# Editing a minibinder against a Ralstonia DUF6911 protein

The target is a DUF6911 family protein from Ralstonia pseudosolanacearum, or possibly one domain of it. Its site is built mostly from strands, with hydrophobic and aromatic side chains alongside several glutamates. All structures and binding outcomes here are computed, with no affinity measurements behind them.

Target sequence: MKVTFGGYVIGSNEARNKLPLVINPSSEEISKRVFAVSGGVGVLAMRPDPAPEFGPLELTLYAEGGRFLLLLTEISEDGECNVRTLTNEDAASDFVSILGEMYPAKAVTSNSILVCSVFVEFSKVGDVSSGLMN

Starting binder, 78 residues: RISFGARQLMLLLAFLRGDPNFPVLNVRFNDRRGRPVRVRARRDPRRPGYFVIEVNGRVRVLSREEAERFLFRVHAGQ

Computed backbone of the complex, before any changes:
Amino acid sequence: MKVTFGGYVIGSNEARNKLPLVINPSSEEISKRVFAVSGGVGVLAMRPDPAPEFGPLELTLYAEGGRFLLLLTEISEDGECNVRTLTNEDAASDFVSILGEMYPAKAVTSNSILVCSVFVEFSKVGDVSSGLMN
Amino acid sequence: RISFGARQLMLLLAFLRGDPNFPVLNVRFNDRRGRPVRVRARRDPRRPGYFVIEVNGRVRVLSREEAERFLFRVHAGQ
Repeated sequence: MKVTFGGYVIGSNEARNKLPLVINPSSEEISKRVFAVSGGVGVLAMRPDPAPEFGPLELTLYAEGGRFLLLLTEISEDGECNVRTLTNEDAASDFVSILGEMYPAKAVTSNSILVCSVFVEFSKVGDVSSGLMN
Repeated sequence: RISFGARQLMLLLAFLRGDPNFPVLNVRFNDRRGRPVRVRARRDPRRPGYFVIEVNGRVRVLSREEAERFLFRVHAGQ
């Protein structure tokens, strides 16, 4: 299976610094990019290529201030889009801001190692365990 | 636990931000009053920063900020 891995980091001047698109990234390349956004603000996106007819289409990370939101976007056979997220049971039942939008805190993690492992799994399988993202 | 409708709203808000990068986003959920809602969203190719948002067949062309406020109301059942 082939995946593309891209995204951008946001500098102190709010400029988006696009990351070169990587095809079939190694676990090292995944880790480097997650850590690059973990110290600041950025977005990473991994997509199967070619896009499948249905199922997982994109794994997207939104990172800000040491907080990570992973969205796994999937498409059903009837063309409807759905999303799975991590579930952080220890988080409060409130909302936090990431990149200017409010998200449930229970969907957000500070665990960059977990984020890397999710991207590595997606890069190999094209999906993520339902025990991790549901 | 994050409700299904809240997850669909998260996806719509992320779409307005420019990520994920789909040409069209088509979602269905129940609003907070339990009523079914279908939302189809796309970027307006003629007006950068604007979105074409269709809710239950009714089409609106909205800026990002307008679309955000509108989608929160839609999710709330307002």

The binder's first helix lays Met10 against target Tyr103 and Pro104, Leu11 against target Thr73, Cys81 and Val83, and Ala14 against target Tyr62. The following loop reaches target Tyr8, Leu57 and Glu58. The binder's first strand pairs with the backbone of target Cys81, and its second helix approaches target Glu101. Every edit is to the binder and is made on the current lead, the best design so far.

## The N-terminus and first helix

Round 1. The R1S/F4R form is predicted to grip the target more tightly than the starting design. Binder Arg1 only grazes target Lys106, whereas Ser1 hydrogen-bonds through its backbone to target Glu89. Binder Phe4 rests on target Asn82, while Arg4 hydrogen-bonds to it and forms a salt bridge with target Glu80. Arginine plausibly suits this polar, acidic patch, though either edit could be responsible. Both carry forward.

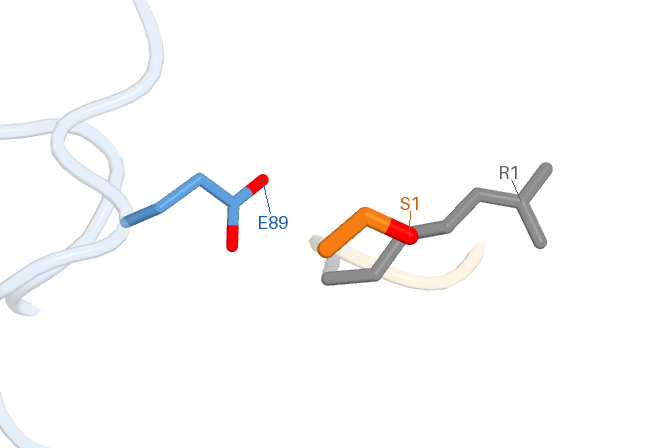
R1S beside target Glu89, with the old side chain in gray, the new one in orange and the target in blue. Each close-up shows one of several predicted models, with close polar atoms joined by dashes; some don't hold up in repeat predictions, and the text doesn't count them.

Round 2. With I2K/M10V, predicted engagement of the target wanes sharply. In the current lead, binder Ile2 lies against target Pro104, Lys106 and Ala107, and binder Met10 against target Thr85, Tyr103, Pro104 and Ala107. The variant cannot be placed reliably, so its contacts are unknown. Adding a charge and shortening a side chain could each undermine this largely nonpolar cluster. Neither edit is kept.

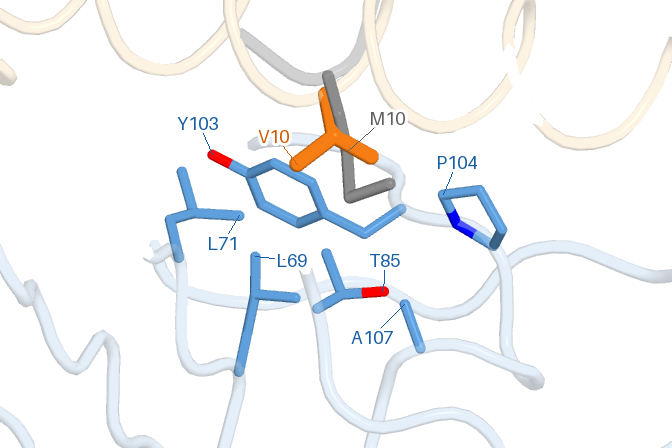
M10V among target Leu69, Leu71, Thr85, Tyr103, Pro104 and Ala107.

Round 3. The modelled interaction of the R7K variant gains strength over the current lead. Binder Arg7 hydrogen-bonds to target Thr85 and Asn134. Lys7 keeps the bond to the backbone of target Asn134 and settles against target Val83. Lysine's slimmer tip may let its carbon chain fit the hydrophobic surface while still reaching the end of the target chain. R7K is retained.

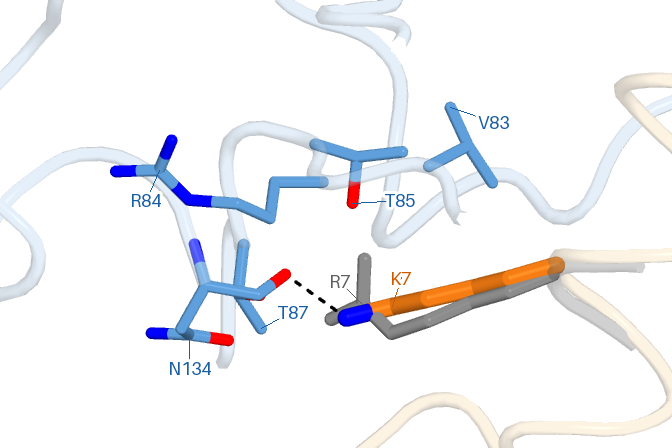
R7K with target Val83, Thr85 and Asn134.

## The loop after the first helix, and the helix's near end

Round 4. For F22L, we'd expect stronger binding than the current lead's. Binder Phe22 spans target Leu57, Glu58 and Thr73, while Leu22 rests on target Leu57. Nearby, binder Asp19 gains contact with target Thr60 and a hydrogen bond to target Tyr62. A smaller hydrophobic group may let the loop seat better, even though it touches less itself. Leu22 joins the lead.

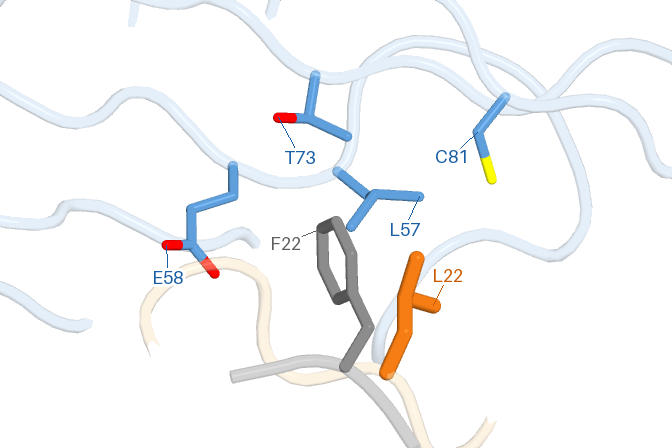
F22L with target Leu57, Glu58, Thr73 and Cys81.

Round 5. Q8W/P20L is predicted to stabilize the complex. Binder Trp8 gives up the glutamine's hydrogen bond to the backbone of target Cys81 and finds no lasting partner. Binder Leu20 leans on target Glu58, which the proline only brushes, and binder Asp19 gains packing and a hydrogen bond with target Tyr8. The contacts suggest a benefit in the loop, but the edits are not tested apart. Both carry forward.

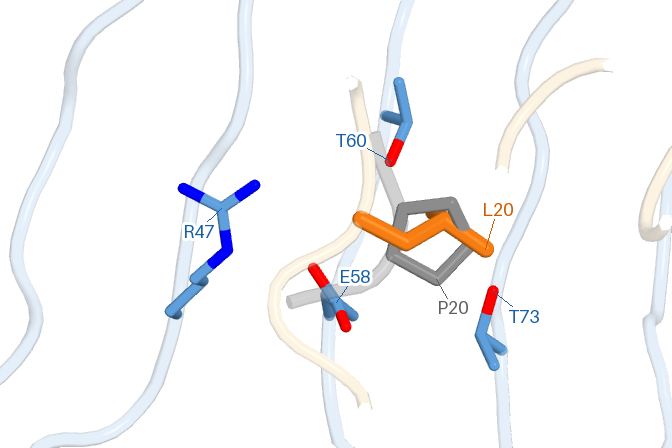
P20L with target Arg47, Glu58, Thr60 and Thr73.

Round 6. As a variant of the current lead, S1Y/I2W is a weaker predicted binder. Binder Ser1 now only skims target Glu89, and Tyr1 holds on to nothing. Binder Trp2 lies on target Phe95 and Pro104, whereas the isoleucine meets target Lys106 and Ala107. Binder Arg4 also loses its bonds to target Glu80 and Asn82, so the added bulk may displace the start of the helix. The pair is dropped.

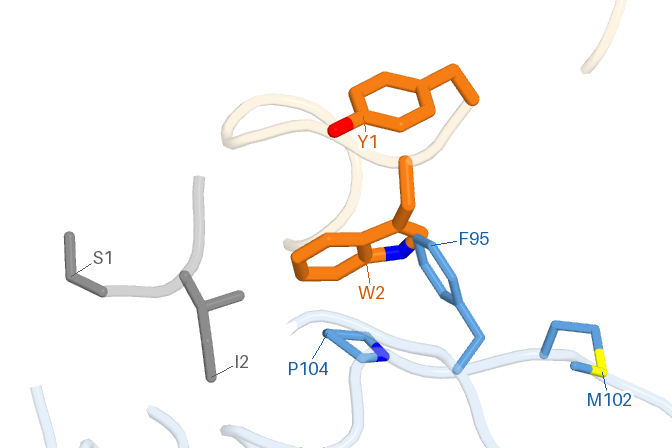
I2W and S1Y near target Phe95, Met102 and Pro104, with the old binder laid onto the new pose.

Round 7. The K7S/L20F form is predicted to grip the target far less tightly. No dependable arrangement of the complex emerges, so any explanation is tentative. Serine is probably too short to reach target Val83 and Asn134 as binder Lys7 does, and a rigid ring may not fit where binder Leu20 meets target Glu58. The lead stands.

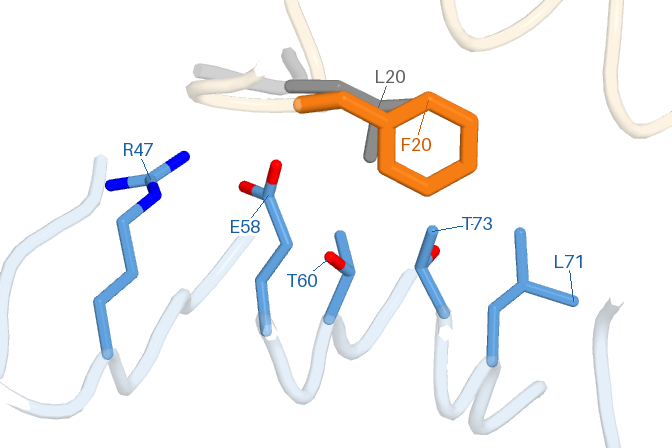
L20F near target Arg47, Glu58, Thr60, Leu71 and Thr73, with the variant laid onto the earlier design's pose.

Round 8. With N21Q/P48R, computed engagement persists essentially unchanged. Binder Gln21, like the asparagine, rests on target Arg47 and uses its backbone to hydrogen-bond to target Glu58, so the extra side-chain length probably matters little. Binder position 48 has no stable target partner as either residue. Binder Arg4 loses its bonds to target Glu80 and Asn82 without an evident net cost. Neither edit is adopted.

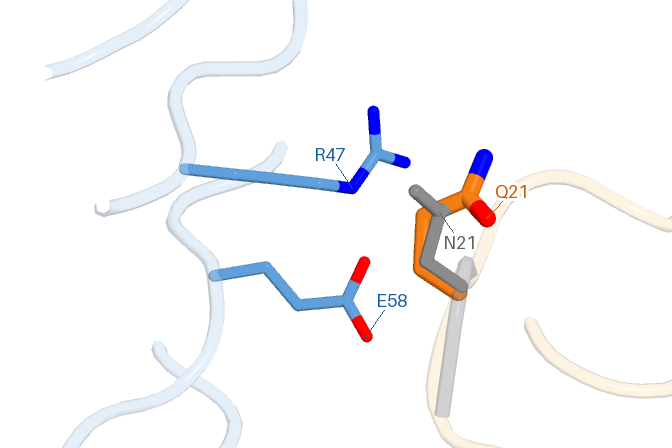
N21Q with target Arg47 and Glu58.

## Around target Glu80 and Glu101

Round 9. The modelled interaction of the W8Q/E68R variant gains strength over the current lead. Restoring binder Gln8 replaces an unengaged tryptophan with hydrogen bonds to target Asn82 and the backbone of target Cys81. On the second helix, binder Glu68 puts a negative charge close to target Glu101, while Arg68 lies against that residue and forms a salt bridge. Recovered hydrogen bonding and relief of repulsion could both contribute. Both edits are kept.

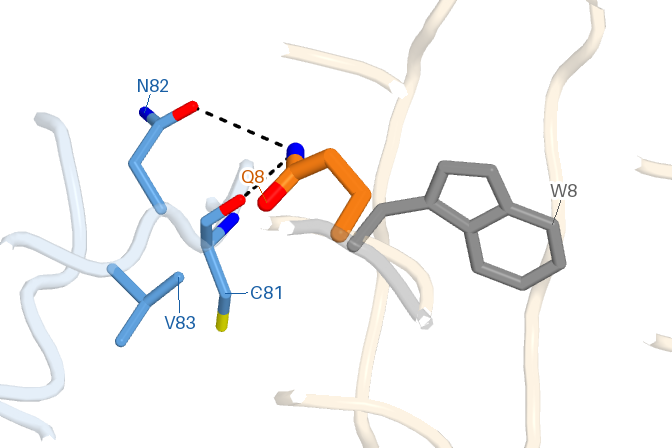
W8Q with target Cys81, Asn82 and Val83.

Round 10. For R28N, we'd expect binding on par with the current lead's. On the first strand, binder Arg28 forms a salt bridge with target Glu80. Asn28 stays against that glutamate and hydrogen-bonds to it, which suggests that a positive charge is dispensable here. The lead keeps Arg28.

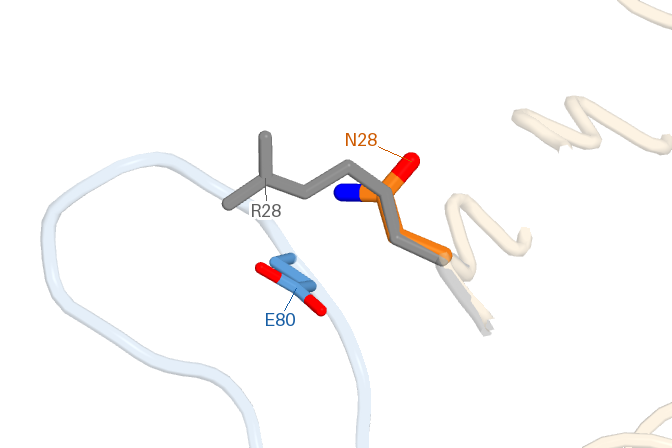
R28N beside target Glu80.

## The target's strand surface and its margins

Round 11. L20Y/R68H is predicted to destabilize the complex severely. Binder Tyr20 keeps the leucine's contact with target Glu58 and adds packing and a hydrogen bond with target Thr73. Binder His68 trades the salt bridge with target Glu101 for a hydrogen bond. These local contacts do not explain so large a decline. However, binder Arg17 loses its bond to target Tyr8 and binder Asn21 leaves target Arg47, hinting at a displaced loop. Both edits are discarded.

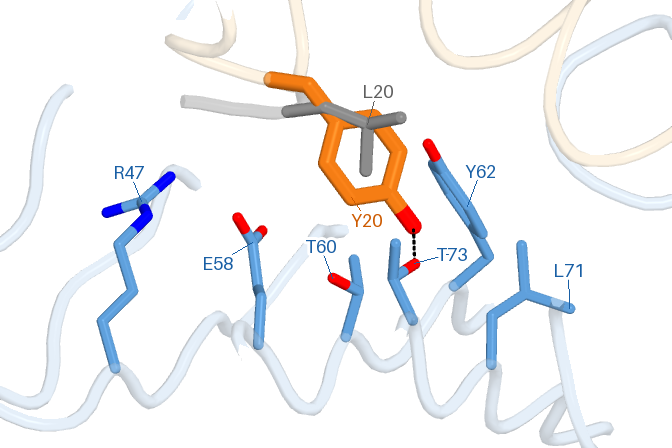
L20Y among target Arg47, Glu58, Thr60, Tyr62, Leu71 and Thr73.

Round 12. K7V/L11V is a far weaker predicted binder than the current lead. Binder Leu11 reaches target Thr73, Cys81, Asn82 and Val83, but Val11 retains only Val83. Binder Val7 also touches target Val83 but loses the lysine's bond to the backbone of target Asn134. Valine is short and, branching close to the backbone, less suited to helices, so both reach and helix stability may suffer. The lead is unchanged.

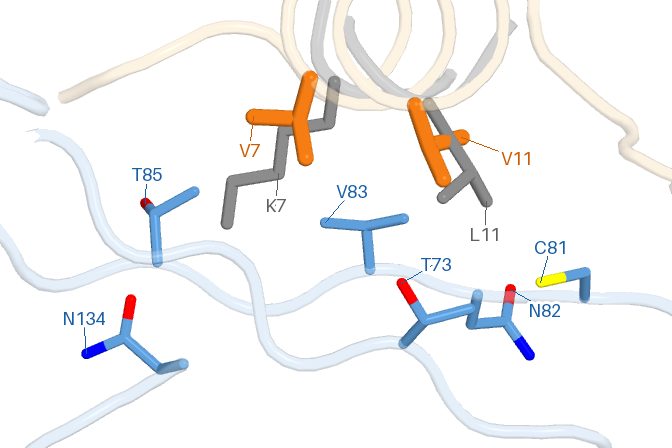
L11V and K7V with target Thr73, Cys81, Asn82, Val83, Thr85 and Asn134.

Round 13. The R4Y/N21Y form is predicted to grip the target about as tightly as the current lead. Binder Tyr4 rests on target Asn82, replacing the arginine's polar bonds to target Glu80 and Asn82. Binder Tyr21 preserves the asparagine's contact with target Arg47 and its backbone bond to target Glu58. Both positions appear to have room for a ring, but neither edit is taken up.

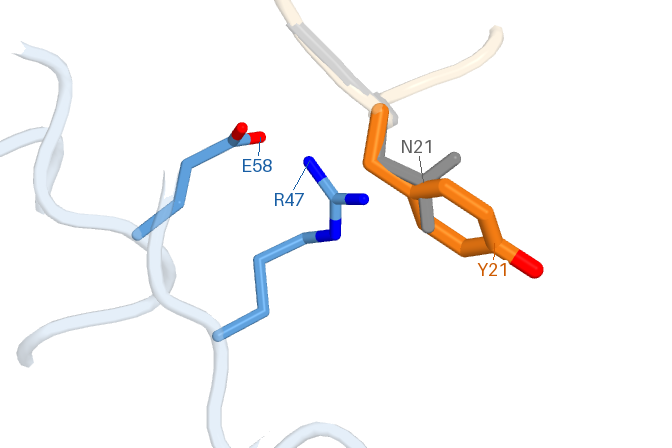
N21Y with target Arg47 and Glu58.

Round 14. With K7T/A14V, modelled engagement falls steeply. Binder Thr7 scarcely reaches target Val83 and lacks the lysine's bond to target Asn134. Binder Val14 keeps the alanine's contact with target Tyr62 and adds target Leu71, yet the binder loop loses contacts with target Arg47 and Glu58. Extra bulk may wedge the helix outward, or the missing lysine may be the main cost. Neither edit survives.

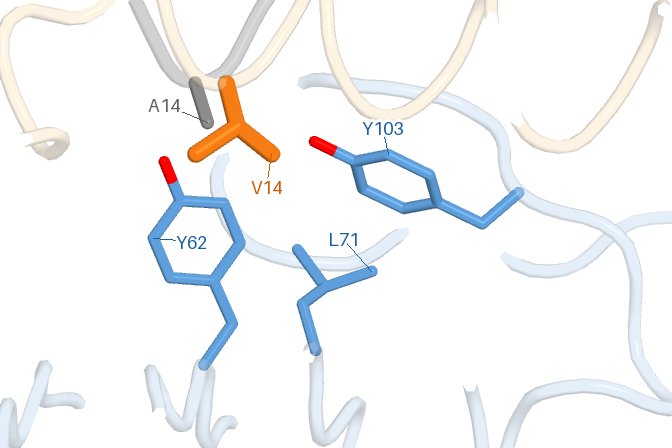
A14V with target Tyr62, Leu71 and Tyr103.

Round 15. A14S/N21P leaves the predicted stability of the complex about the same. Binder Ser14 hydrogen-bonds to target Tyr62, which the alanine simply touches. Binder Pro21 has no backbone amide hydrogen and loses the bond to target Glu58, but lies against target Arg47 and Leu57. Serine seems small enough for its site, and the proline's packing may offset the lost bond. The lead stays as it is.

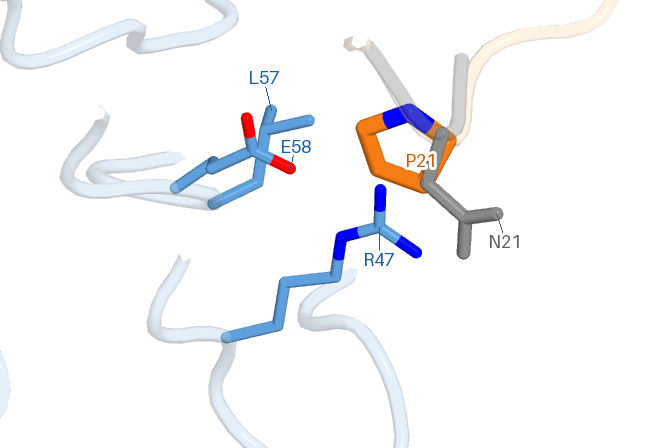
N21P with target Arg47, Leu57 and Glu58.

Round 16. For R17L/L20N, we'd expect weaker binding than the current lead's. Binder Leu17 removes a positive charge near target Arg16 and meets target Tyr62 and Glu101, but forfeits the arginine's hydrogen bond to target Tyr8 and contact with target Leu99. Binder Asn20 only grazes target Arg47 and Glu58, lacking the leucine's packing, and binder Asp19 loses its bond to target Tyr62. These losses may outweigh any relief of repulsion. The pair is set aside.

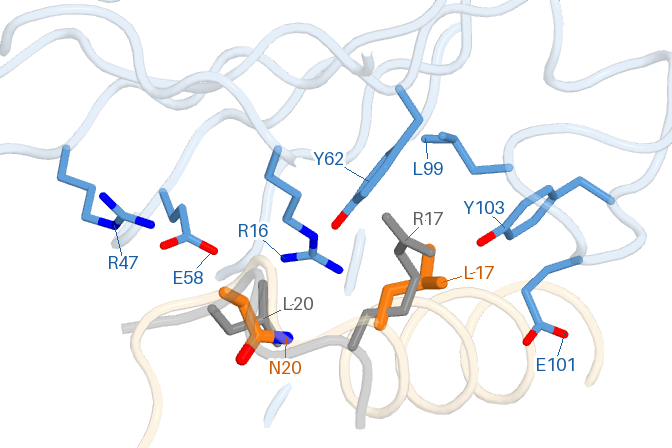
R17L and L20N with target Arg16, Arg47, Glu58, Tyr62, Leu99 and Glu101.

## The second helix and the paired strand

Round 17. The modelled interaction of the R68H variant roughly keeps the strength of the current lead. Binder His68 stays against target Glu101, with a hydrogen bond in place of the arginine's salt bridge, and that appears sufficient. Since this edit is tolerated alone, the large decline in round 11 points to L20Y, at least in that pairing. Arg68 remains.

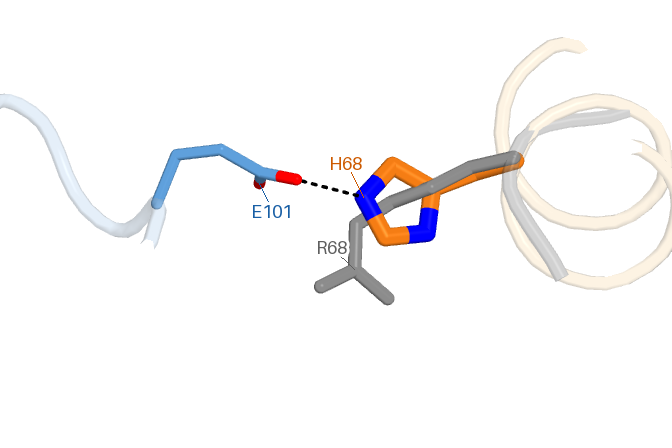
R68H beside target Glu101.

Round 18. L13G/R28E is predicted to be about as effective a binder as the current lead. Binder Gly13 loses the leucine's contact with target Glu101. Binder Glu28 still touches target Glu80 but turns a salt bridge into a meeting of like charges. Both changes look unfavorable, and the contacts do not clearly explain the tolerance, although binder Leu22 gains a backbone bond to target Glu58. Neither is carried forward.

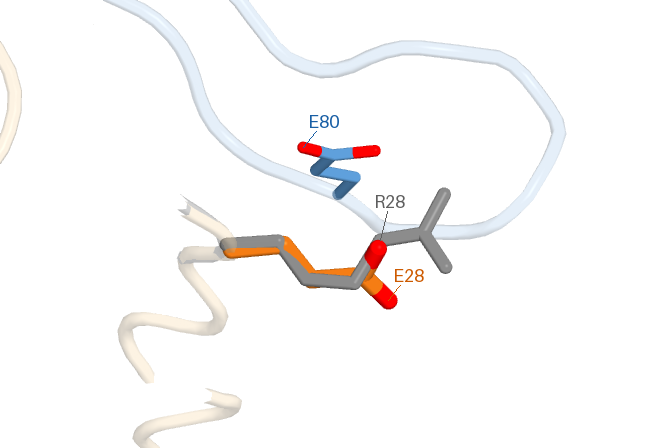
R28E beside target Glu80.

Round 19. The R4I/N26Q form is predicted to grip the target about as tightly as the current lead. Binder Ile4 gives up the arginine's bonds to target Glu80 and Asn82 and finds no replacement. Binder Gln26 keeps the asparagine's backbone pairing with target Cys81 and adds contact with target Glu80. That pairing probably depends little on the side chain, and the bonds from binder Arg4 appear dispensable. The lead is retained.

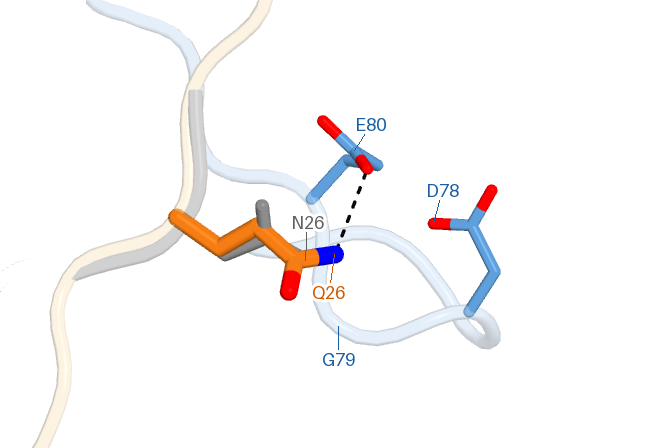
N26Q with target Asp78, Gly79 and Glu80.

## The whole interface

The best design is the lead from round 9, which is predicted to bind far better than the start and has a confidently modelled interface. It carries R1S/F4R/R7K/P20L/F22L/E68R, with position 8 back at glutamine.

Final binder: SISRGAKQLMLLLAFLRGDLNLPVLNVRFNDRRGRPVRVRARRDPRRPGYFVIEVNGRVRVLSREEARRFLFRVHAGQ

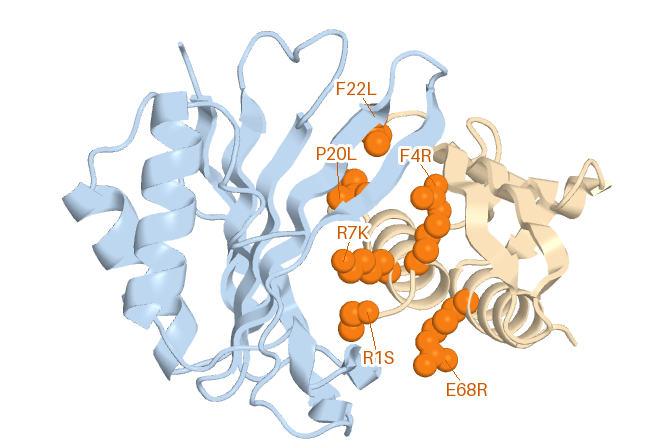
The final complex, with the target in pale blue, the binder in pale orange and side chains that differ from the start as orange spheres.

## What this target wants from a binder

The predictions favor a first helix that fits closely against the target's strands. Binder Lys7 is preferred to arginine for spanning target Val83 and Asn134. Hydrophobic binder Ile2 and Met10 cover the patch around target Pro104, and binder Leu11 covers target Thr73, Cys81 and Val83. A small alanine or serine at binder position 14 suits target Tyr62. Every variant with valine or threonine introduced on this helix face, or serine at position 7, has much weaker predicted binding, although each carries paired edits that blur the blame.

In the binder loop, the predictions favor medium-sized aliphatic side chains, with Leu20 against target Glu58 and Leu22 against target Leu57. Aromatic rings are best avoided at both, especially position 20. Binder Asp19 links target Tyr8, Arg16 and Tyr62, and the binder strand pairs with target Cys81. Both look worth preserving, though neither feature is removed in any edit.

Near target Glu101, the predictions favor a cationic or hydrogen-bonding residue at binder position 68, with arginine and histidine comparable and glutamate probably a liability. Binder positions 4, 13, 21, 26 and 28 accept substitutions with little predicted change. Overall, the modelled interface depends more on side-chain size and reach in the helix and loop than on any salt bridge tested.